Researcher: The target is a YopX protein domain-containing protein from Bacillus.

Target sequence: MRDKNGNTVELGNTIRFDEDHFGVGRERTVVTRFDGELGFEAYPNKSKEVIGLKHWQDEFEIVS

Starting minibinder: SRRERDILKYLDTVQVLLKHAKKTEEKEEKEEELEVIEKNIKKLIKNVEEAPESLEEFLKVAKKIMYKLIGTLLELARENA

Folding the sequences together gives this model.
């Protein structure tokens, strides 16, 4: 999986979305879902529900 | 295709957001979460409407899921009113 700049996404990376899609900021930490795919928490610190990253590839970049 | 990817994106996103919102107990917080879900559902609907006829078989499945998710959103909004 790659970000919009072609860089390989890895577990634990910090990513930044182009827009604040969820009203709680543009940055997320890459985590794994129960199925082993990479994702991010929709609402960090509130719940552990994880959205998959595979369909978002053109909309974020790795920042650290 | 990119259209299929975007539809799957919103289907996954809405499913996850609904799961989260069901667990939220504070009414004002839940209302904010439901507004985010509504915005994502509107984008899902737009993507389904704009999809070409070549995706007919994919859209049959996607629409079925979409209508279920819309029903769930309306149910939660009614309960939170």
């Amino acid at each position: 999986m790659r970000d919009k700049n072609g860089n390989t996404v890895e577990l634990g990376n910090t990513i930044r979305f182009d827009e604040d899609h969820f009203g709680v900021g543009r940055e997320r930490t890459v985590v794994t879902r129960f199925d082993g795919e990479l994702g991010f928490e929709a609402y960090p610190n509130k719940s552990k529900e994880v959205i998959g990253l595979k369909h978002w590839q053109d909309e974020f970049e790795i920042v650290s | 295709s990119r259209r299929e990817r975007d539809i799957l994106k919103y289907l996954d996103t809405v499913q996850v957001l609904l799961k989260h919102a069901k667990k939220t107990e504070e009414k004002e917080e839940k209302e904010e979460e439901l507004e985010v879900i509504e915005k994502n559902i509107k984008k899902l609907i737009k993507n389904v409407e704009e999809a070409p006829e070549s995706l007919e078989e994919f859209l049959k499945v996607a629409k079925k899921i979409m209508y279920k998710l819309i029903g769930t959103l309306l149910e939660l909004a009614r309960e939170n009113a």

Modeller: Every structure and binding outcome discussed here is a computational prediction, not a measurement.

Researcher: The first trial makes the binder substitutions L8N, L73F and A77V. What happens?

Modeller: It is predicted to bind better and becomes the reference, the design that subsequent trials build on. Asparagine rests against target H55, as leucine did. Positions 73 and 77, in helix 3, have no steady target contact before or after, so the contacts don't explain the gain.

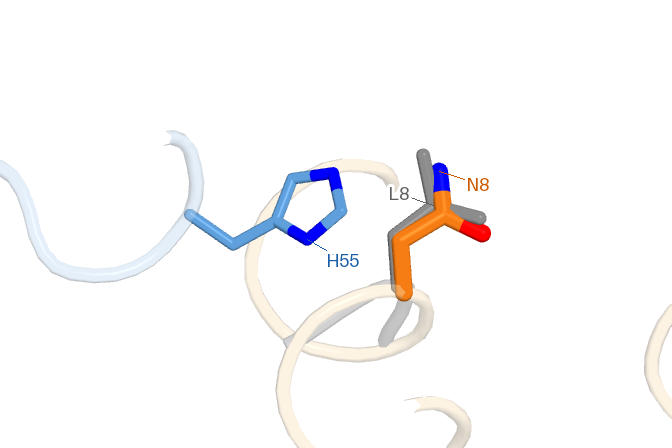
L8N beside target H55, with the old side chain gray, the new one orange and target residues blue. Each close-up shows one of several predicted models, with close polar atoms joined by dashes; only those that persist from model to model count as bonds in the text.

Researcher: What about N8Y, H20Y and K43T?

Modeller: Predicted binding is far worse. In the reference, binder N8 touches target H55, while binder H20 lies against target Y43, K46 and S47 and hydrogen-bonds to S47. The longer tyrosine may not preserve that bond, but the variant has no reliable pose to inspect.

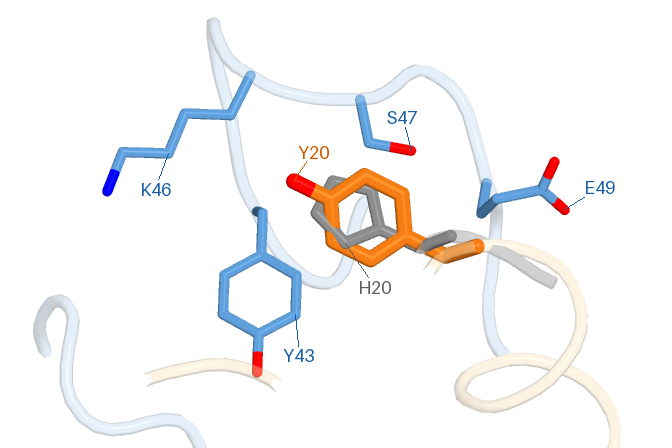
H20Y with target Y43, K46, S47 and E49.

Researcher: And H20Y with R5T?

Modeller: This pair is also predicted to bind far worse, and its placement is uncertain. Binder R5 had leaned on target H55 and formed a salt bridge with target D58, which threonine cannot do. Suspicion of H20Y grows, though neither trial isolates it.

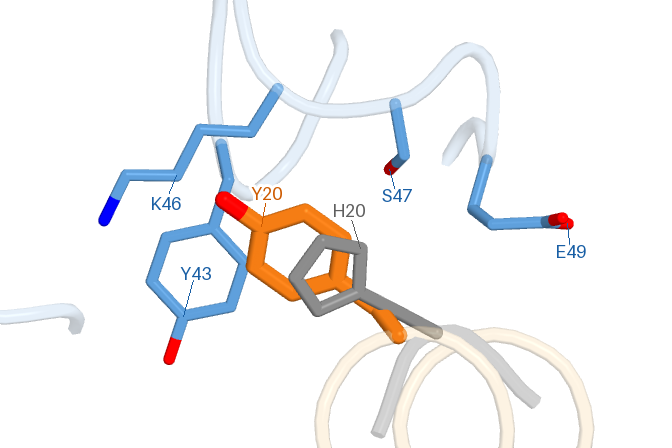
H20Y overlaid on the reference pose, near target Y43, K46 and S47.

Researcher: How do K19E, E33D and N40D fare?

Modeller: Far worse in predicted binding, with no dependable pose. K19E puts a negative charge where lysine paired with target E49, inviting repulsion. E33D shortens a side chain that reached target Y43, which might add to the cost.

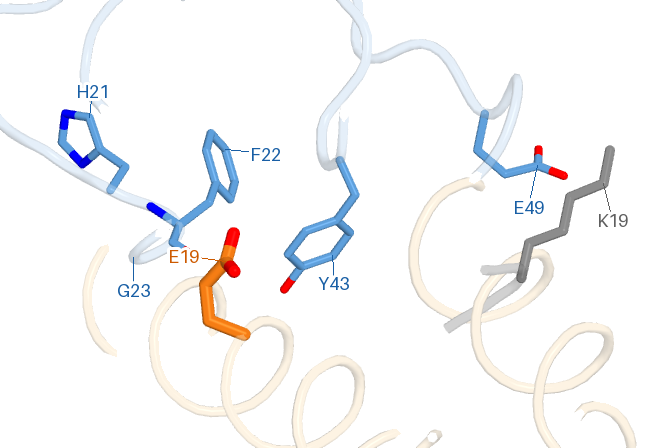
K19E overlaid on the reference pose, with target Y43 and E49.

Researcher: Suppose the substitutions are N8L, T13M and V16W.

Modeller: That design is predicted to bind far worse and cannot be placed confidently. N8L restores the starting residue. Binder T13 sat against target F22, and binder V16 against target E49, V50 and I51. Both replacements are larger, so crowding is plausible.

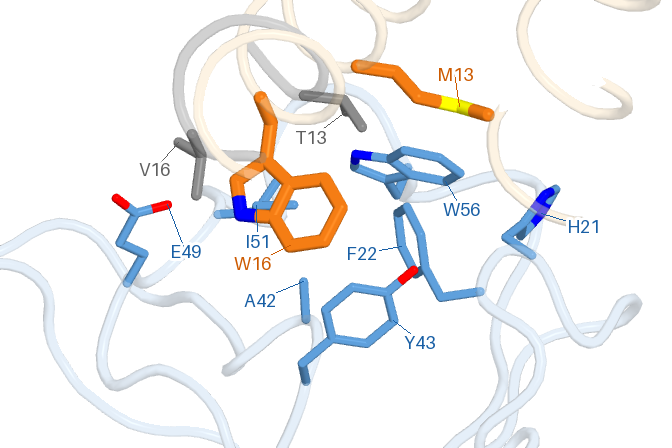
V16W and T13M with target F22, E49, I51 and W56.

Researcher: What comes of K9T, D12Q, E33A and N40Q?

Modeller: Binding is predicted to be far worse, leaving the new contacts uncertain. Binder K9 and D12 had formed salt bridges with target E59 and R33, respectively, and neutral replacements cannot keep them. Alanine also offers target Y43 less surface than glutamate did.

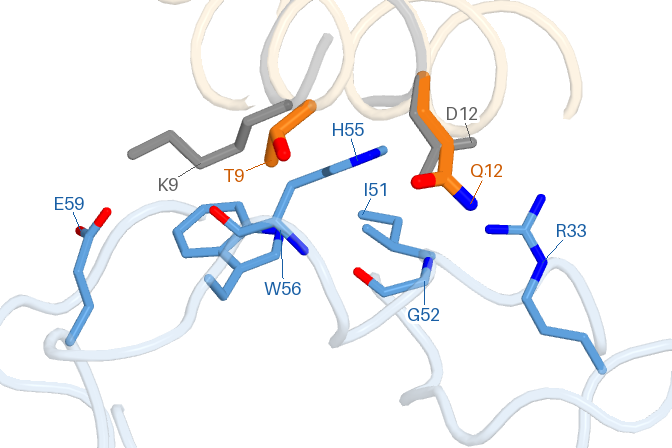
K9T and D12Q overlaid on the reference pose, with target R33, G52, H55 and E59.

Researcher: And V16K, E29Q, E33V and K43A?

Modeller: They give far worse predicted binding and no trustworthy pose. V16K brings charge to where valine met target V50 and I51, perhaps a poor trade despite nearby target E49. E29Q removes the charge that paired with target K46.

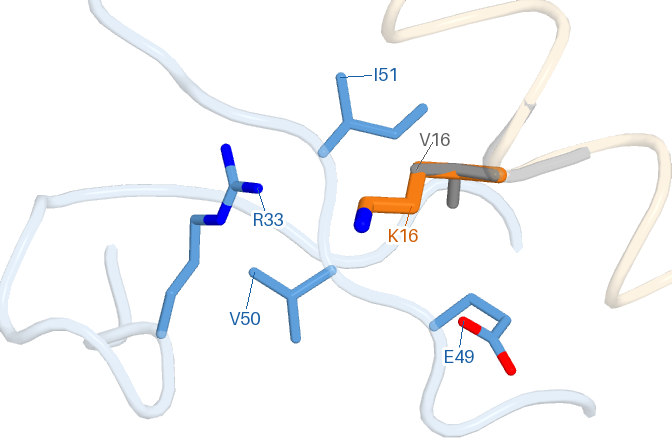
V16K with target R33, E49, V50 and I51.

Researcher: What do E28K and N40H do?

Modeller: The design is predicted to bind better, so both join the reference. Binder N40 had no steady partner, whereas histidine brushes target H21, F22 and W56. A ring may suit that aromatic patch, but the contact is light, and E28K could contribute without touching the target.

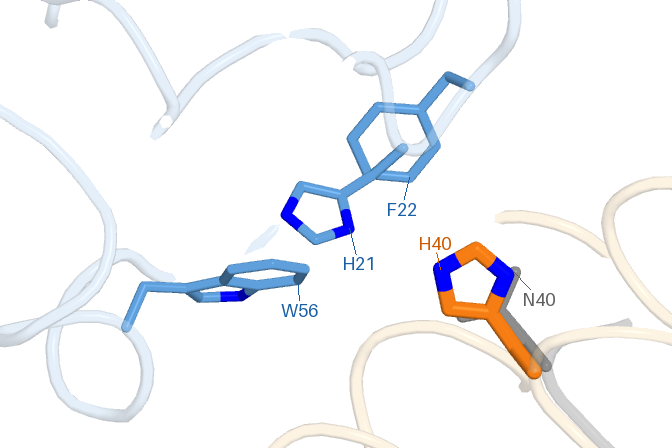
N40H with target H21, F22 and W56.

Researcher: From there, how about T13Y and H20K?

Modeller: The prediction is far worse binding, without a reliable pose. Tyrosine may be too bulky where threonine met target F22 and W56. Flexible lysine may also be a poor substitute for the histidine ring that lay against target Y43 and hydrogen-bonded to target S47.

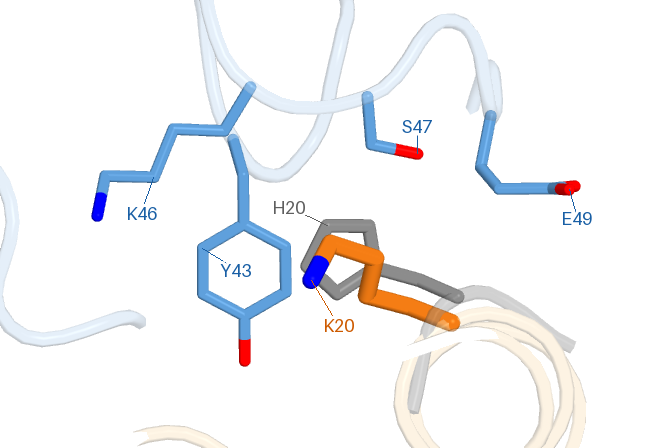
H20K with target Y43, K46, S47 and E49.

Researcher: What happens with D6L, E25K, I37V and L74E?

Modeller: This version is predicted to bind better and becomes the reference. Binder D6 held a negative charge near target E59. Leucine only grazes that residue, plausibly relieving repulsion, though the other substitutions, all without steady target contact, may share the credit. Binder R5 loses its salt bridge to target D58 and now pairs with target E59.

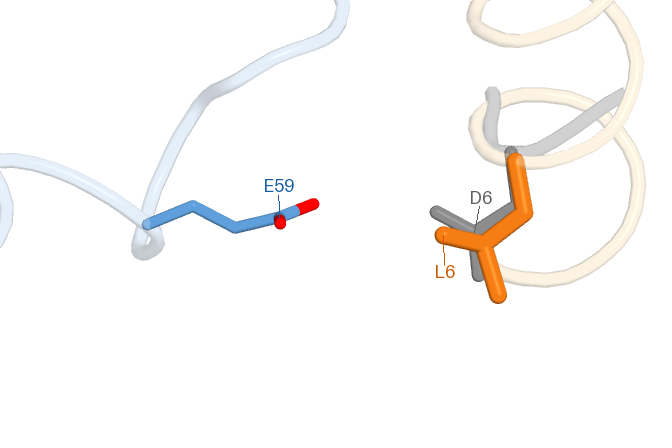
D6L beside target E59.

Researcher: And V36K with K39E?

Modeller: Together they are predicted to bind far worse. Position 36 still meets target F22, but a charged lysine probably suits that ring less than valine. K39E loses light contacts with target D20 and H21, possibly because the aspartate repels it.

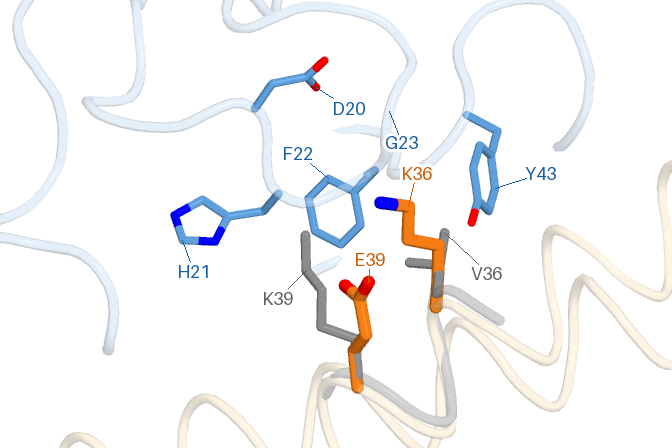
V36K and K39E with target D20, H21 and F22.

Researcher: What about R5G, T13Y, V16A and V36A?

Modeller: Modelled binding is far worse, and no convincing pose emerges. Glycine lacks the arginine side chain that engaged target H55 and E59. The alanines shrink nonpolar groups that met target V50, I51 and F22, while tyrosine may crowd F22. Any of these could matter.

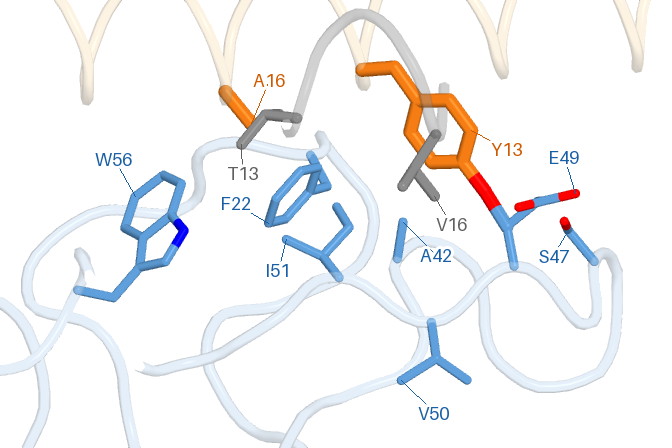
T13Y and V16A with target F22, V50, I51 and W56.

Researcher: How does D12F with K19S turn out?

Modeller: It is predicted to bind far worse. Phenylalanine lies against target H55, giving up aspartate's salt bridge to target R33 and hydrogen bond to the target G52 backbone. Serine replaces lysine's salt bridge to target E49 with a hydrogen bond, and binder V16 loses target E49 and V50. New contacts from binder T13 and H20 apparently don't compensate.

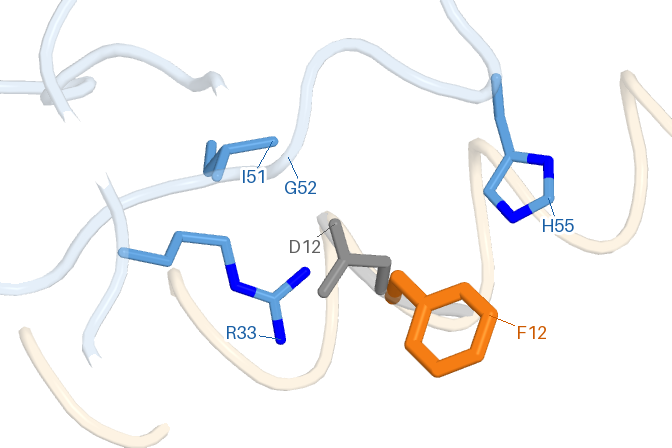
D12F with target R33, G52 and H55.

Researcher: What of R5H and K9M?

Modeller: Predicted binding becomes far worse. Histidine still touches and hydrogen-bonds to target H55, and methionine keeps lysine's contacts with target H55 and W56. Both salt bridges to target E59 vanish, however, as does the hydrogen bond to the target Q57 backbone. Binder R2 picks up target D58, but the result suggests that charge near E59 matters beyond packing alone.

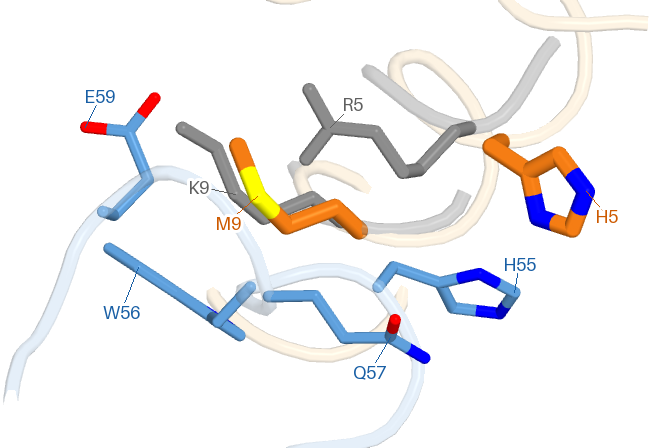
R5H and K9M with target H55, W56, Q57 and E59.

Researcher: And N8I, V16P and V36Q?

Modeller: That combination is expected to bind far worse. Positions 8 and 36 keep their partners, while proline retains target V50 and I51 but loses E49. Proline may distort helix 1, which would fit the shifts along it: binder T13 and L17 gain contacts, binder R5 stops packing against target H55, and binder D12 loses its bond to target G52.

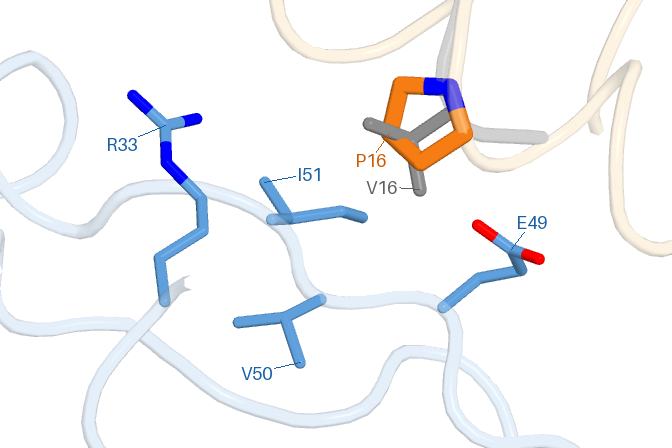
V16P with target E49, V50 and I51.

Researcher: What follows from R5H, N8A, V16I and L17R?

Modeller: Far worse predicted binding, with the binder's position unresolved. L17R puts a charge where leucine nestled against the rings of target F22 and Y43. R5H probably forfeits a salt bridge again. With these alongside, the conservative V16I cannot be judged.

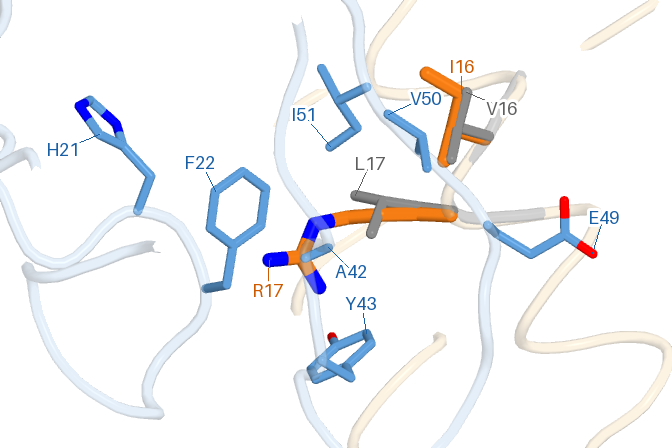
V16I and L17R overlaid on the reference pose, with target F22, Y43, V50 and I51.

Researcher: How about L6M, L17A and E33N?

Modeller: This variant is predicted to bind far worse. Methionine skims target E59, as leucine did. Alanine loses target F22 and scarcely reaches target Y43, which position 33 also releases. Binder D12 loses target R33 and G52, and binder V16 loses target V50, despite a new salt bridge from binder K43 to target E19. Thinner packing on the aromatic rings may loosen the wider interface.

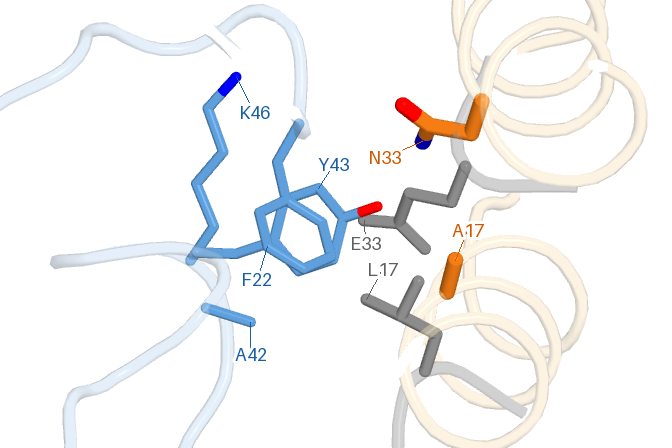
L17A and E33N with target F22, Y43 and K46.

Researcher: And K9V, L17F, K23Y and E29Q?

Modeller: They are predicted to make binding far worse, with no credible pose. The binder loses the charges at 9, 23 and 29 that paired with target E59, E49 and K46, respectively. That could suffice, so whether phenylalanine fits at 17 remains open.

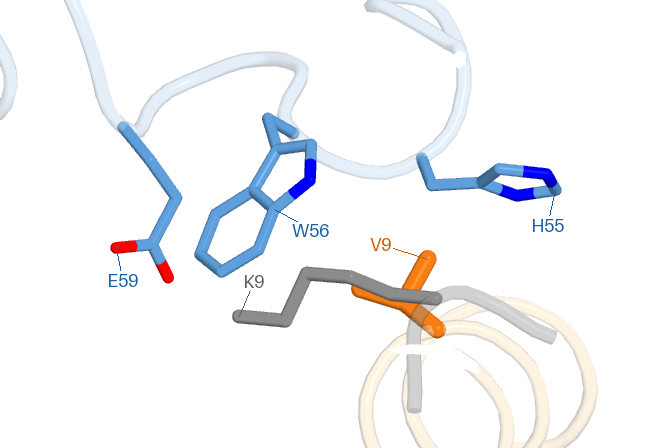
K9V with target H55, W56 and E59.

Researcher: Which design is best overall?

Modeller: The one carrying D6L, L8N, E25K, E28K, I37V, N40H, L73F, L74E and A77V. It is predicted to bind far better than the start, with a confidently modelled interface.

Final sequence: SRRERLINKYLDTVQVLLKHAKKTKEKKEKEEELEVVEKHIKKLIKNVEEAPESLEEFLKVAKKIMYKLIGTFEELVRENA

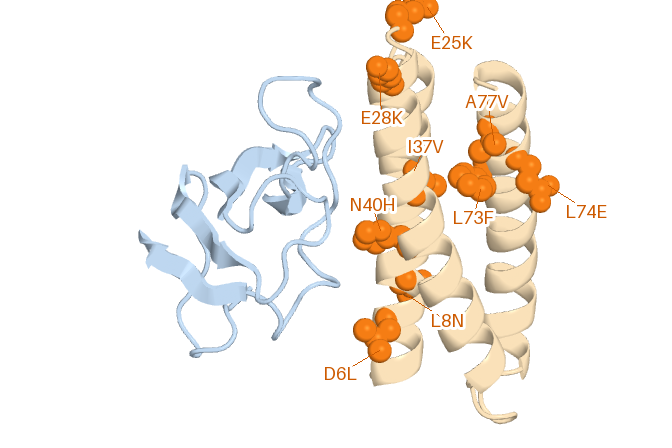
The final complex, with the target pale blue, the binder pale orange and side chains that differ from the start as orange spheres.

Researcher: So what does this target want from a binder?

Modeller: The predictions favor a nonpolar core flanked by matched charges, carried mostly by helix 1. In the core, they favor moderately sized side chains: binder V16 against target V50 and I51, binder L17 against target F22 and Y43, and binder T13 and V36 against target F22. Nearby, binder H20 supplies a ring and a hydrogen bond to target S47, while binder E33 and H40 meet target Y43 and H21, respectively.

Around these, the predictions favor positive binder residues at 5 and 9 for target E59 and at 19 and 23 for target E49. They favor negative ones at 12 for target R33 and at 29 for target K46, and an uncharged one at 6.

They disfavor designs that remove those salt bridges, put like charges together, place proline in helix 1, or make the core charged, much bulkier or much smaller. Since every trial combines substitutions, each preference for a single position remains an inference.